The target is a transglycosylase SLT domain-containing protein from Burkholderiaceae.

Target sequence: MPLIKRRALLGRLVVCGLALASIDAQAFCFDEAAARYGVNPVVLRGIAFVESRLRATVVRRNEDGSIDYGPMQVNSVHLPELARWGITPARLMDPCTNVMVGAYLYRKKMERYGNTWVAVGAYHSETPENRDAYSSKVQAAVQSWIGSVR

Starting binder sequence: DEEEEMERELEAAKLFAKLIEMVESGASEEELKKQIEKIQKVAPGEYSEEELMDIVEALKKQHKKMKKLQ

Structure prediction before any mutation:
Amino acid sequence: MPLIKRRALLGRLVVCGLALASIDAQAFCFDEAAARYGVNPVVLRGIAFVESRLRATVVRRNEDGSIDYGPMQVNSVHLPELARWGITPARLMDPCTNVMVGAYLYRKKMERYGNTWVAVGAYHSETPENRDAYSSKVQAAVQSWIGSVR
Amino acid sequence: DEEEEMERELEAAKLFAKLIEMVESGASEEELKKQIEKIQKVAPGEYSEEELMDIVEALKKQHKKMKKLQ
């Protein structure tokens, strides 16, 4: 991306920040997913930001051979469960479907750990050091947008 | 523009979805390489050919796992 566009983007981000949020909301279904699974939509967006920078195309191979798909980086370990619901790996590349699945998975962590930053960190890792580092990243992203969650 | 970048991002996601479907259907190496080139064209500098071939190999292994579970 050329530097000239980045400078214009900065000025446009003040005004276009609302437009970018609208585009992300339409493509990624954060509000719909949050409503369906009873989770905070801002936290859900914060998770997607930390996982993929809100990129729909992120596909990563992990060291253990598993694959992380899409904006919420849904791990291939969940594919057998998702297959029973008709959600294939190809469908998981659809941003709205991906965020719906991510919201479901985050909801499961909330059920175990409560509506806490521990649950947010557990989305990424059950290992305390990795969990807490991750939740700090999500918390920082969310705080830059609207202040603290709960 | 940011809207153009988002549209290219969404198009790249569709091309990845097709790549996954092609792997699961047993597409030839030639067909897979053509699809990889389409992804690279829409998302320049995001993925090397090596990275995408590594992903293809991981997708093949994942597909074999899923067939055994079904």

All structures and binding outcomes described here are computational predictions, not measurements.

The first mutant carries Q62E, in the binder's third helix, where Gln62 hydrogen-bonds to the target's Ser76 and lies against Ser76 and Leu79. It ranks far lower than the starting design, which remains the incumbent. No reliable binding arrangement is predicted, so the contacts cannot show why. Glutamate has nearly the shape of glutamine, which points to the added charge or the lost hydrogen-bond donor.

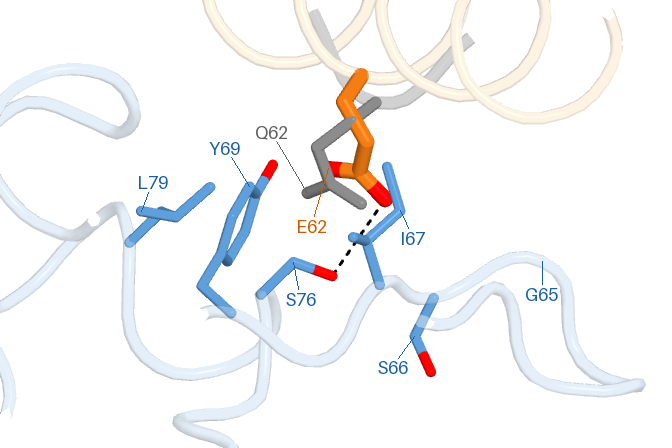
Q62E near the target's Ile67, Tyr69, Ser76 and Leu79, with the old side chain gray, the new one orange and target residues blue. In every panel, a dashed line is a polar contact in that particular model; some don't hold up in repeat predictions, and the text doesn't count them.

E3L alters the start of the binder's first helix, where Glu3 rests against the target's Ile23. The mutant ranks lower. Leu3 meets the same isoleucine and finds no other partner. The contacts do not explain the drop, though a position so near the chain's end may suit a polar residue.

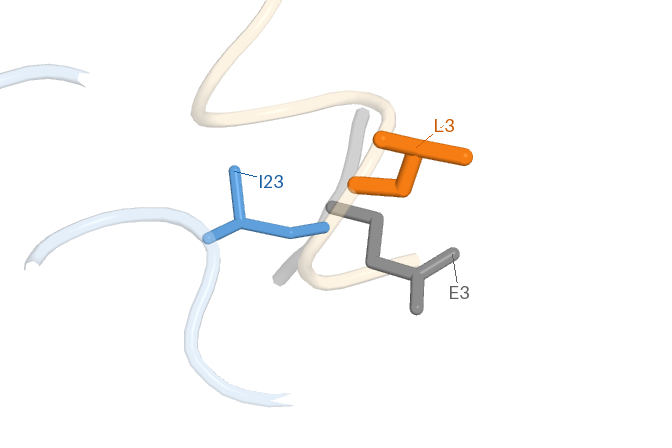
E3L beside the target's Ile23.

In a binder loop, E46M replaces a glutamate that forms a salt bridge with the target's Arg55. This mutant ranks higher and becomes the incumbent. Met46 lies along the target's Arg55, Thr57 and Val58, while the binder's Phe16 loses contact with Thr57. The salt bridge appears dispensable, and an uncharged side chain may settle more easily against this target loop.

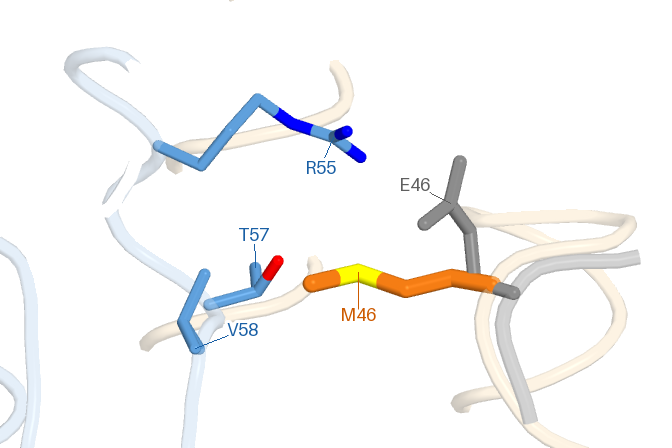
E46M with the target's Arg55, Thr57 and Val58.

Leu59, in the binder's third helix, contacts the target's Ile67 and Tyr69. With L59F, the design ranks lower than the incumbent. Phe59 keeps both partners and reaches the target's Val59, but the binder's Ile55 loses that valine and its Ile20 loses the target's Met93. The ring probably gains its contact by crowding neighbors that already fit.

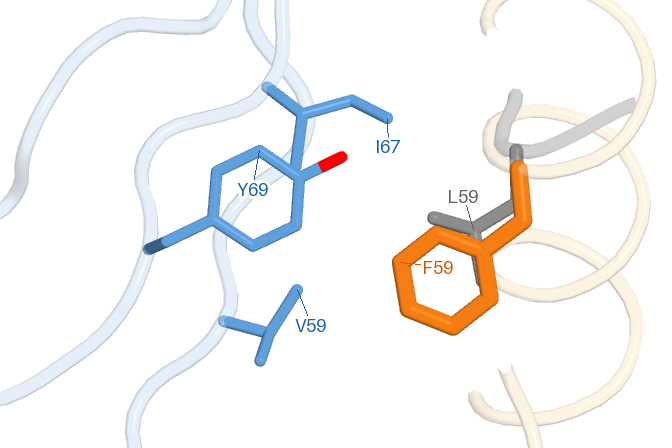
L59F among the target's Val59, Ile67 and Tyr69.

Q62E is next made in the Met46 background, again replacing the glutamine that touches the target's Leu79 and hydrogen-bonds to Ser76. The result ranks far lower. This time the model shows Glu62 still hydrogen-bonded to Ser76, and touching Ile67 instead of Leu79. A hydrogen bond alone thus seems insufficient, perhaps because a charge is costly to shield from water here.

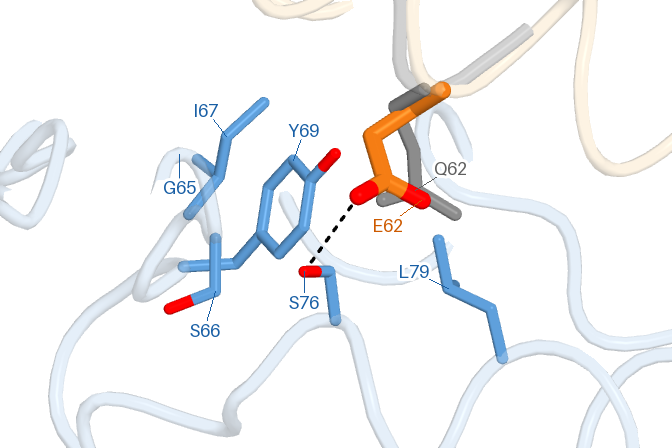
Q62E in the Met46 background, with the target's Ile67, Tyr69, Ser76 and Leu79.

M46Q puts an amide in place of the binder methionine lying along the target's Arg55, Thr57 and Val58. The ranking is about the same, and Met46 stays. Gln46 trades the packing for a hydrogen bond to Thr57. Since both neutral residues serve, the earlier gain may owe as much to removing glutamate as to adding a nonpolar group.

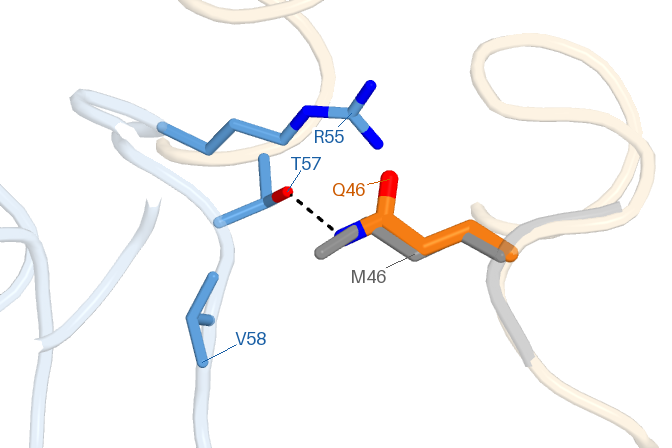
M46Q against the target's Arg55, Thr57 and Val58.

The edit I20V shortens a residue in the binder's first helix that sits among the target's Tyr69, Pro89, Ala90 and Met93. The mutant falls far below the incumbent. Val20 keeps only Pro89 and Ala90. Elsewhere in the binder, Ala17 loses Ala90 and Met93, and Leu10 loses Pro95, although Phe16 regains Thr57. Isoleucine's extra carbon likely fills this hydrophobic patch and helps seat the whole helix.

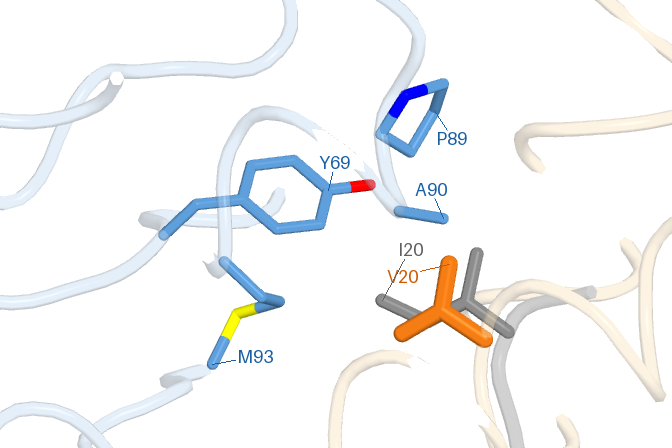
I20V with the target's Tyr69, Pro89, Ala90 and Met93.

Glu9, also in the first helix, lies against the target's Arg55 and forms a salt bridge with it, while hydrogen-bonding to the backbone of Ala56 and Thr57 and to the Thr57 side chain. The E9S mutant ranks far lower. Ser9 retains only a bond to the Ala56 backbone, and the binder's Ala13 now touches Thr57. Serine presumably lacks both the reach and the charge to hold this loop.

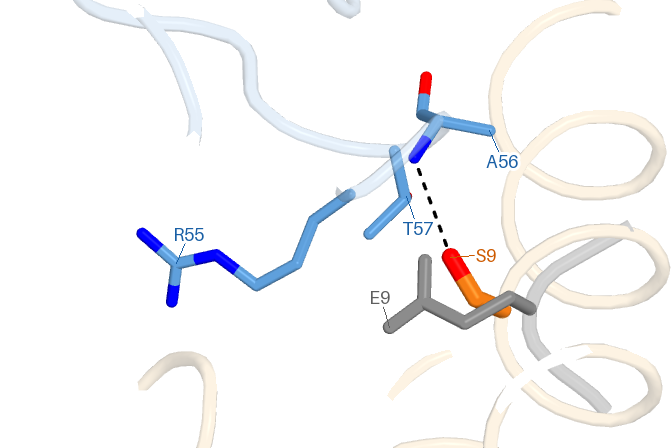
E9S beside the target's Arg55, Ala56 and Thr57.

A12N enlarges a first-helix alanine that rests on the target's Thr57. It ranks lower than the incumbent. Asn12 touches the same threonine without gaining a hydrogen bond, which suggests that the space is too tight for added bulk.

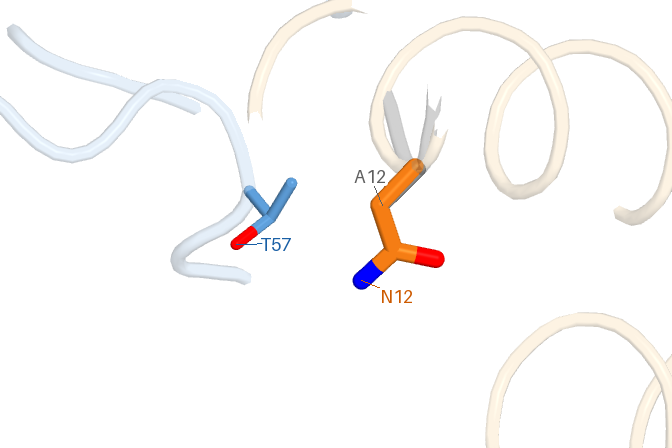
A12N facing the target's Thr57.

The next mutant carries E3Q, at a binder glutamate that only grazes the target's Ile23 in the incumbent. Its rank is essentially unchanged, and the edit is not kept. Gln3 sits more fully against Ile23 to no evident benefit. Given the leucine result, polarity may matter more here than charge.

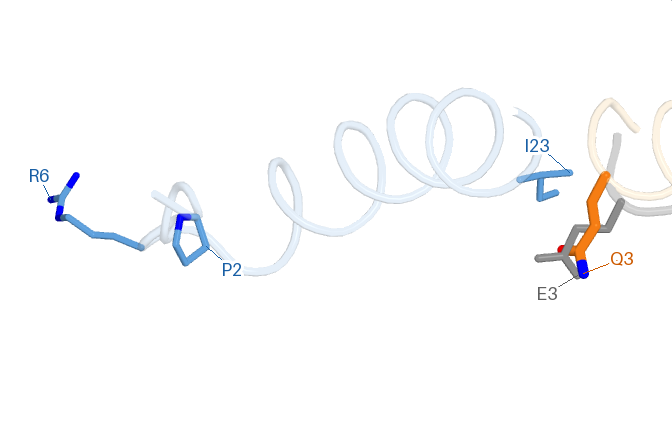
E3Q near the target's Pro2, Arg6 and Ile23.

M6E introduces an acid where the binder's Met6, in the first helix, contacts the target's Ile23 and Phe28. A lower rank results. Glu6 loses both partners and merely brushes Ala27, and the binder's Met46 comes away from Arg55. A carboxylate is probably a poor match for this nonpolar surface.

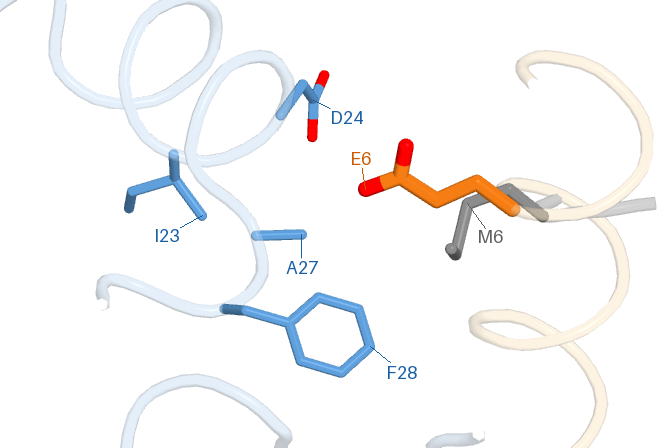
M6E with the target's Ile23, Asp24, Ala27 and Phe28.

Y47F removes the hydroxyl from a tyrosine in the binder loop that hydrogen-bonds to the backbone of the target's Thr57 and Val59. This design ranks lower. Phe47 makes only faint contact with those residues, so the hydroxyl seems to be what ties the ring to the target.

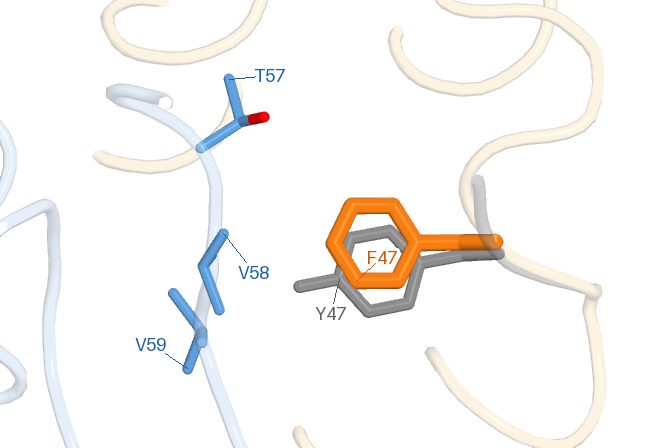
Y47F alongside the target's Thr57, Val58 and Val59.

At the binder's C-terminus, Q70E changes a glutamine in marginal contact with the target's Ala83. The mutant ranks level with the incumbent, which is retained. Glu70 has no persistent target contact, consistent with a position that contributes little.

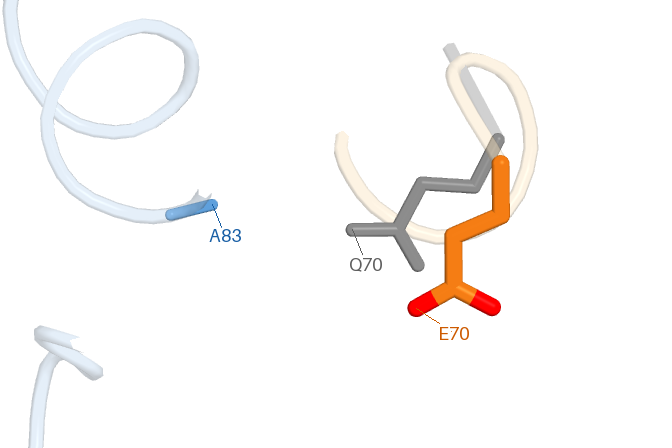
Q70E near the target's Ala83.

A12G removes the methyl group by which the binder's Ala12 touches the target's Thr57. The mutant ranks higher and becomes the incumbent, carrying both Met46 and Gly12. Gly12 hardly meets Thr57, so no new contact accounts for the gain. Glycine usually destabilizes a helix, but the order of glycine, then alanine, then asparagine suggests that leaving room for the target loop matters more here.

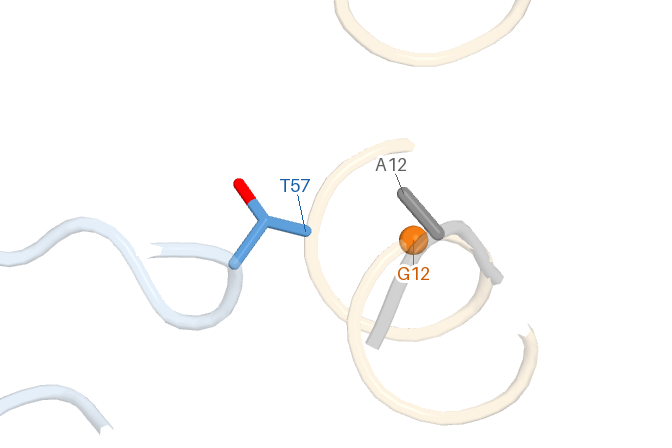
A12G next to the target's Thr57.

E9L substitutes a nonpolar residue for the binder glutamate that pairs with the target's Arg55 and hydrogen-bonds to Ala56 and Thr57. It ranks far lower than the new incumbent. The binder shifts on the target, leaving Leu9 in glancing contact with Val42, Val142 and Ile146. The binder's Leu10, Ile20 and Met46 lose Pro95, Met93 and Arg55, respectively. The polar bonds of Glu9 therefore appear to help fix the binder's position.

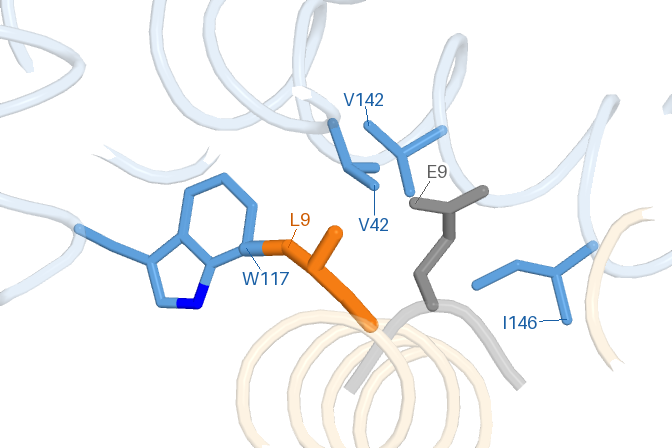
E9L, with the old binder laid onto the new pose, and the target's Val42, Trp117, Val142 and Ile146.

In the incumbent, Leu10 of the first helix contacts the target's Pro95. L10M leaves the rank about where it was and is not carried forward. Met10 keeps Pro95 and adds Ala27, and the binder's Ala13 also reaches Pro95. The extra contacts bring no clear advantage, so either hydrophobic residue seems adequate.

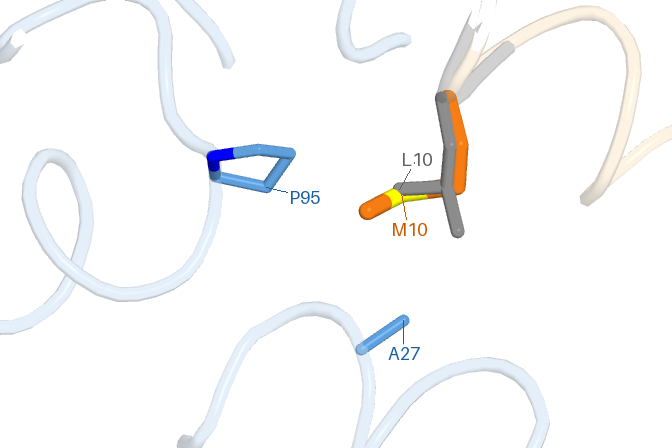
L10M with the target's Ala27 and Pro95.

E9R reverses the charge of the binder's Glu9, the partner of the target's Arg55, Ala56 and Thr57. The mutant ranks lower. Arg9 lies against Arg55 but forms neither the salt bridge nor the hydrogen bonds. The binder's Met46 loses Thr57, while its Phe16 gains it. The drop is milder than with serine or leucine, possibly because the long side chain preserves some packing with Arg55.

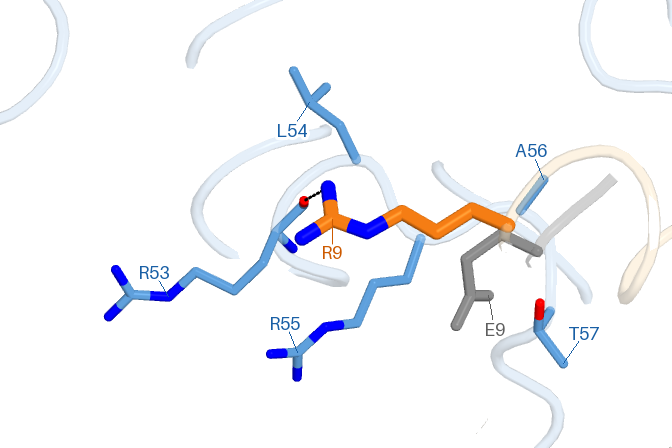
E9R beside the target's Arg53, Leu54, Arg55, Ala56 and Thr57.

The best design overall carries E46M and A12G. It ranks far higher than the starting design, and its interface is predicted with confidence.

Final binder sequence: DEEEEMERELEGAKLFAKLIEMVESGASEEELKKQIEKIQKVAPGMYSEEELMDIVEALKKQHKKMKKLQ

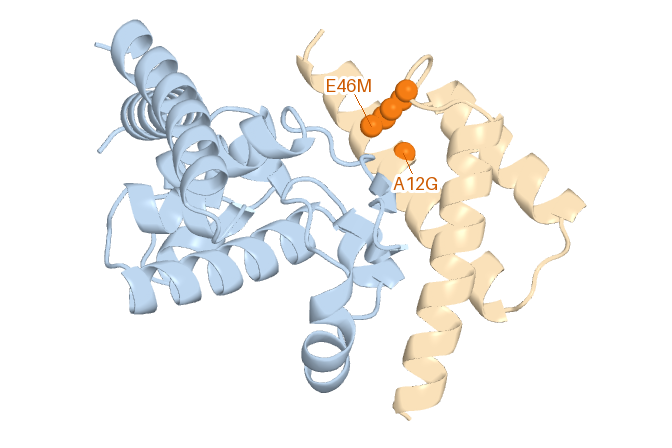
The final complex, with the target pale blue, the binder pale orange and the side chains that differ from the start as orange spheres.

The predictions favor a binder that meets the target's Arg55–Val59 stretch with well-placed polar groups. These are glutamate at binder position 9, for the salt bridge and hydrogen bonds, and tyrosine at 47, whose hydroxyl reaches the backbone. Nearby, they favor minimal bulk at 12, with glycine best, and an uncharged methionine or glutamine at 46.

The hydrophobic contacts call for a close fit: isoleucine at binder position 20 for the target's Tyr69, Pro89, Ala90 and Met93, leucine at 59 for Ile67 and Tyr69, methionine at 6 for Ile23 and Phe28, and leucine or methionine at 10 for Pro95. Position 62 favors neutral glutamine against the target's Ser76 and Leu79, while 3 and 70 accept either glutamate or glutamine.

The largest predicted penalties come from serine or leucine at 9, valine at 20 and glutamate at 62. The predictions also disfavor leucine at 3, glutamate at 6, arginine at 9, asparagine at 12 and phenylalanine at 47 or 59.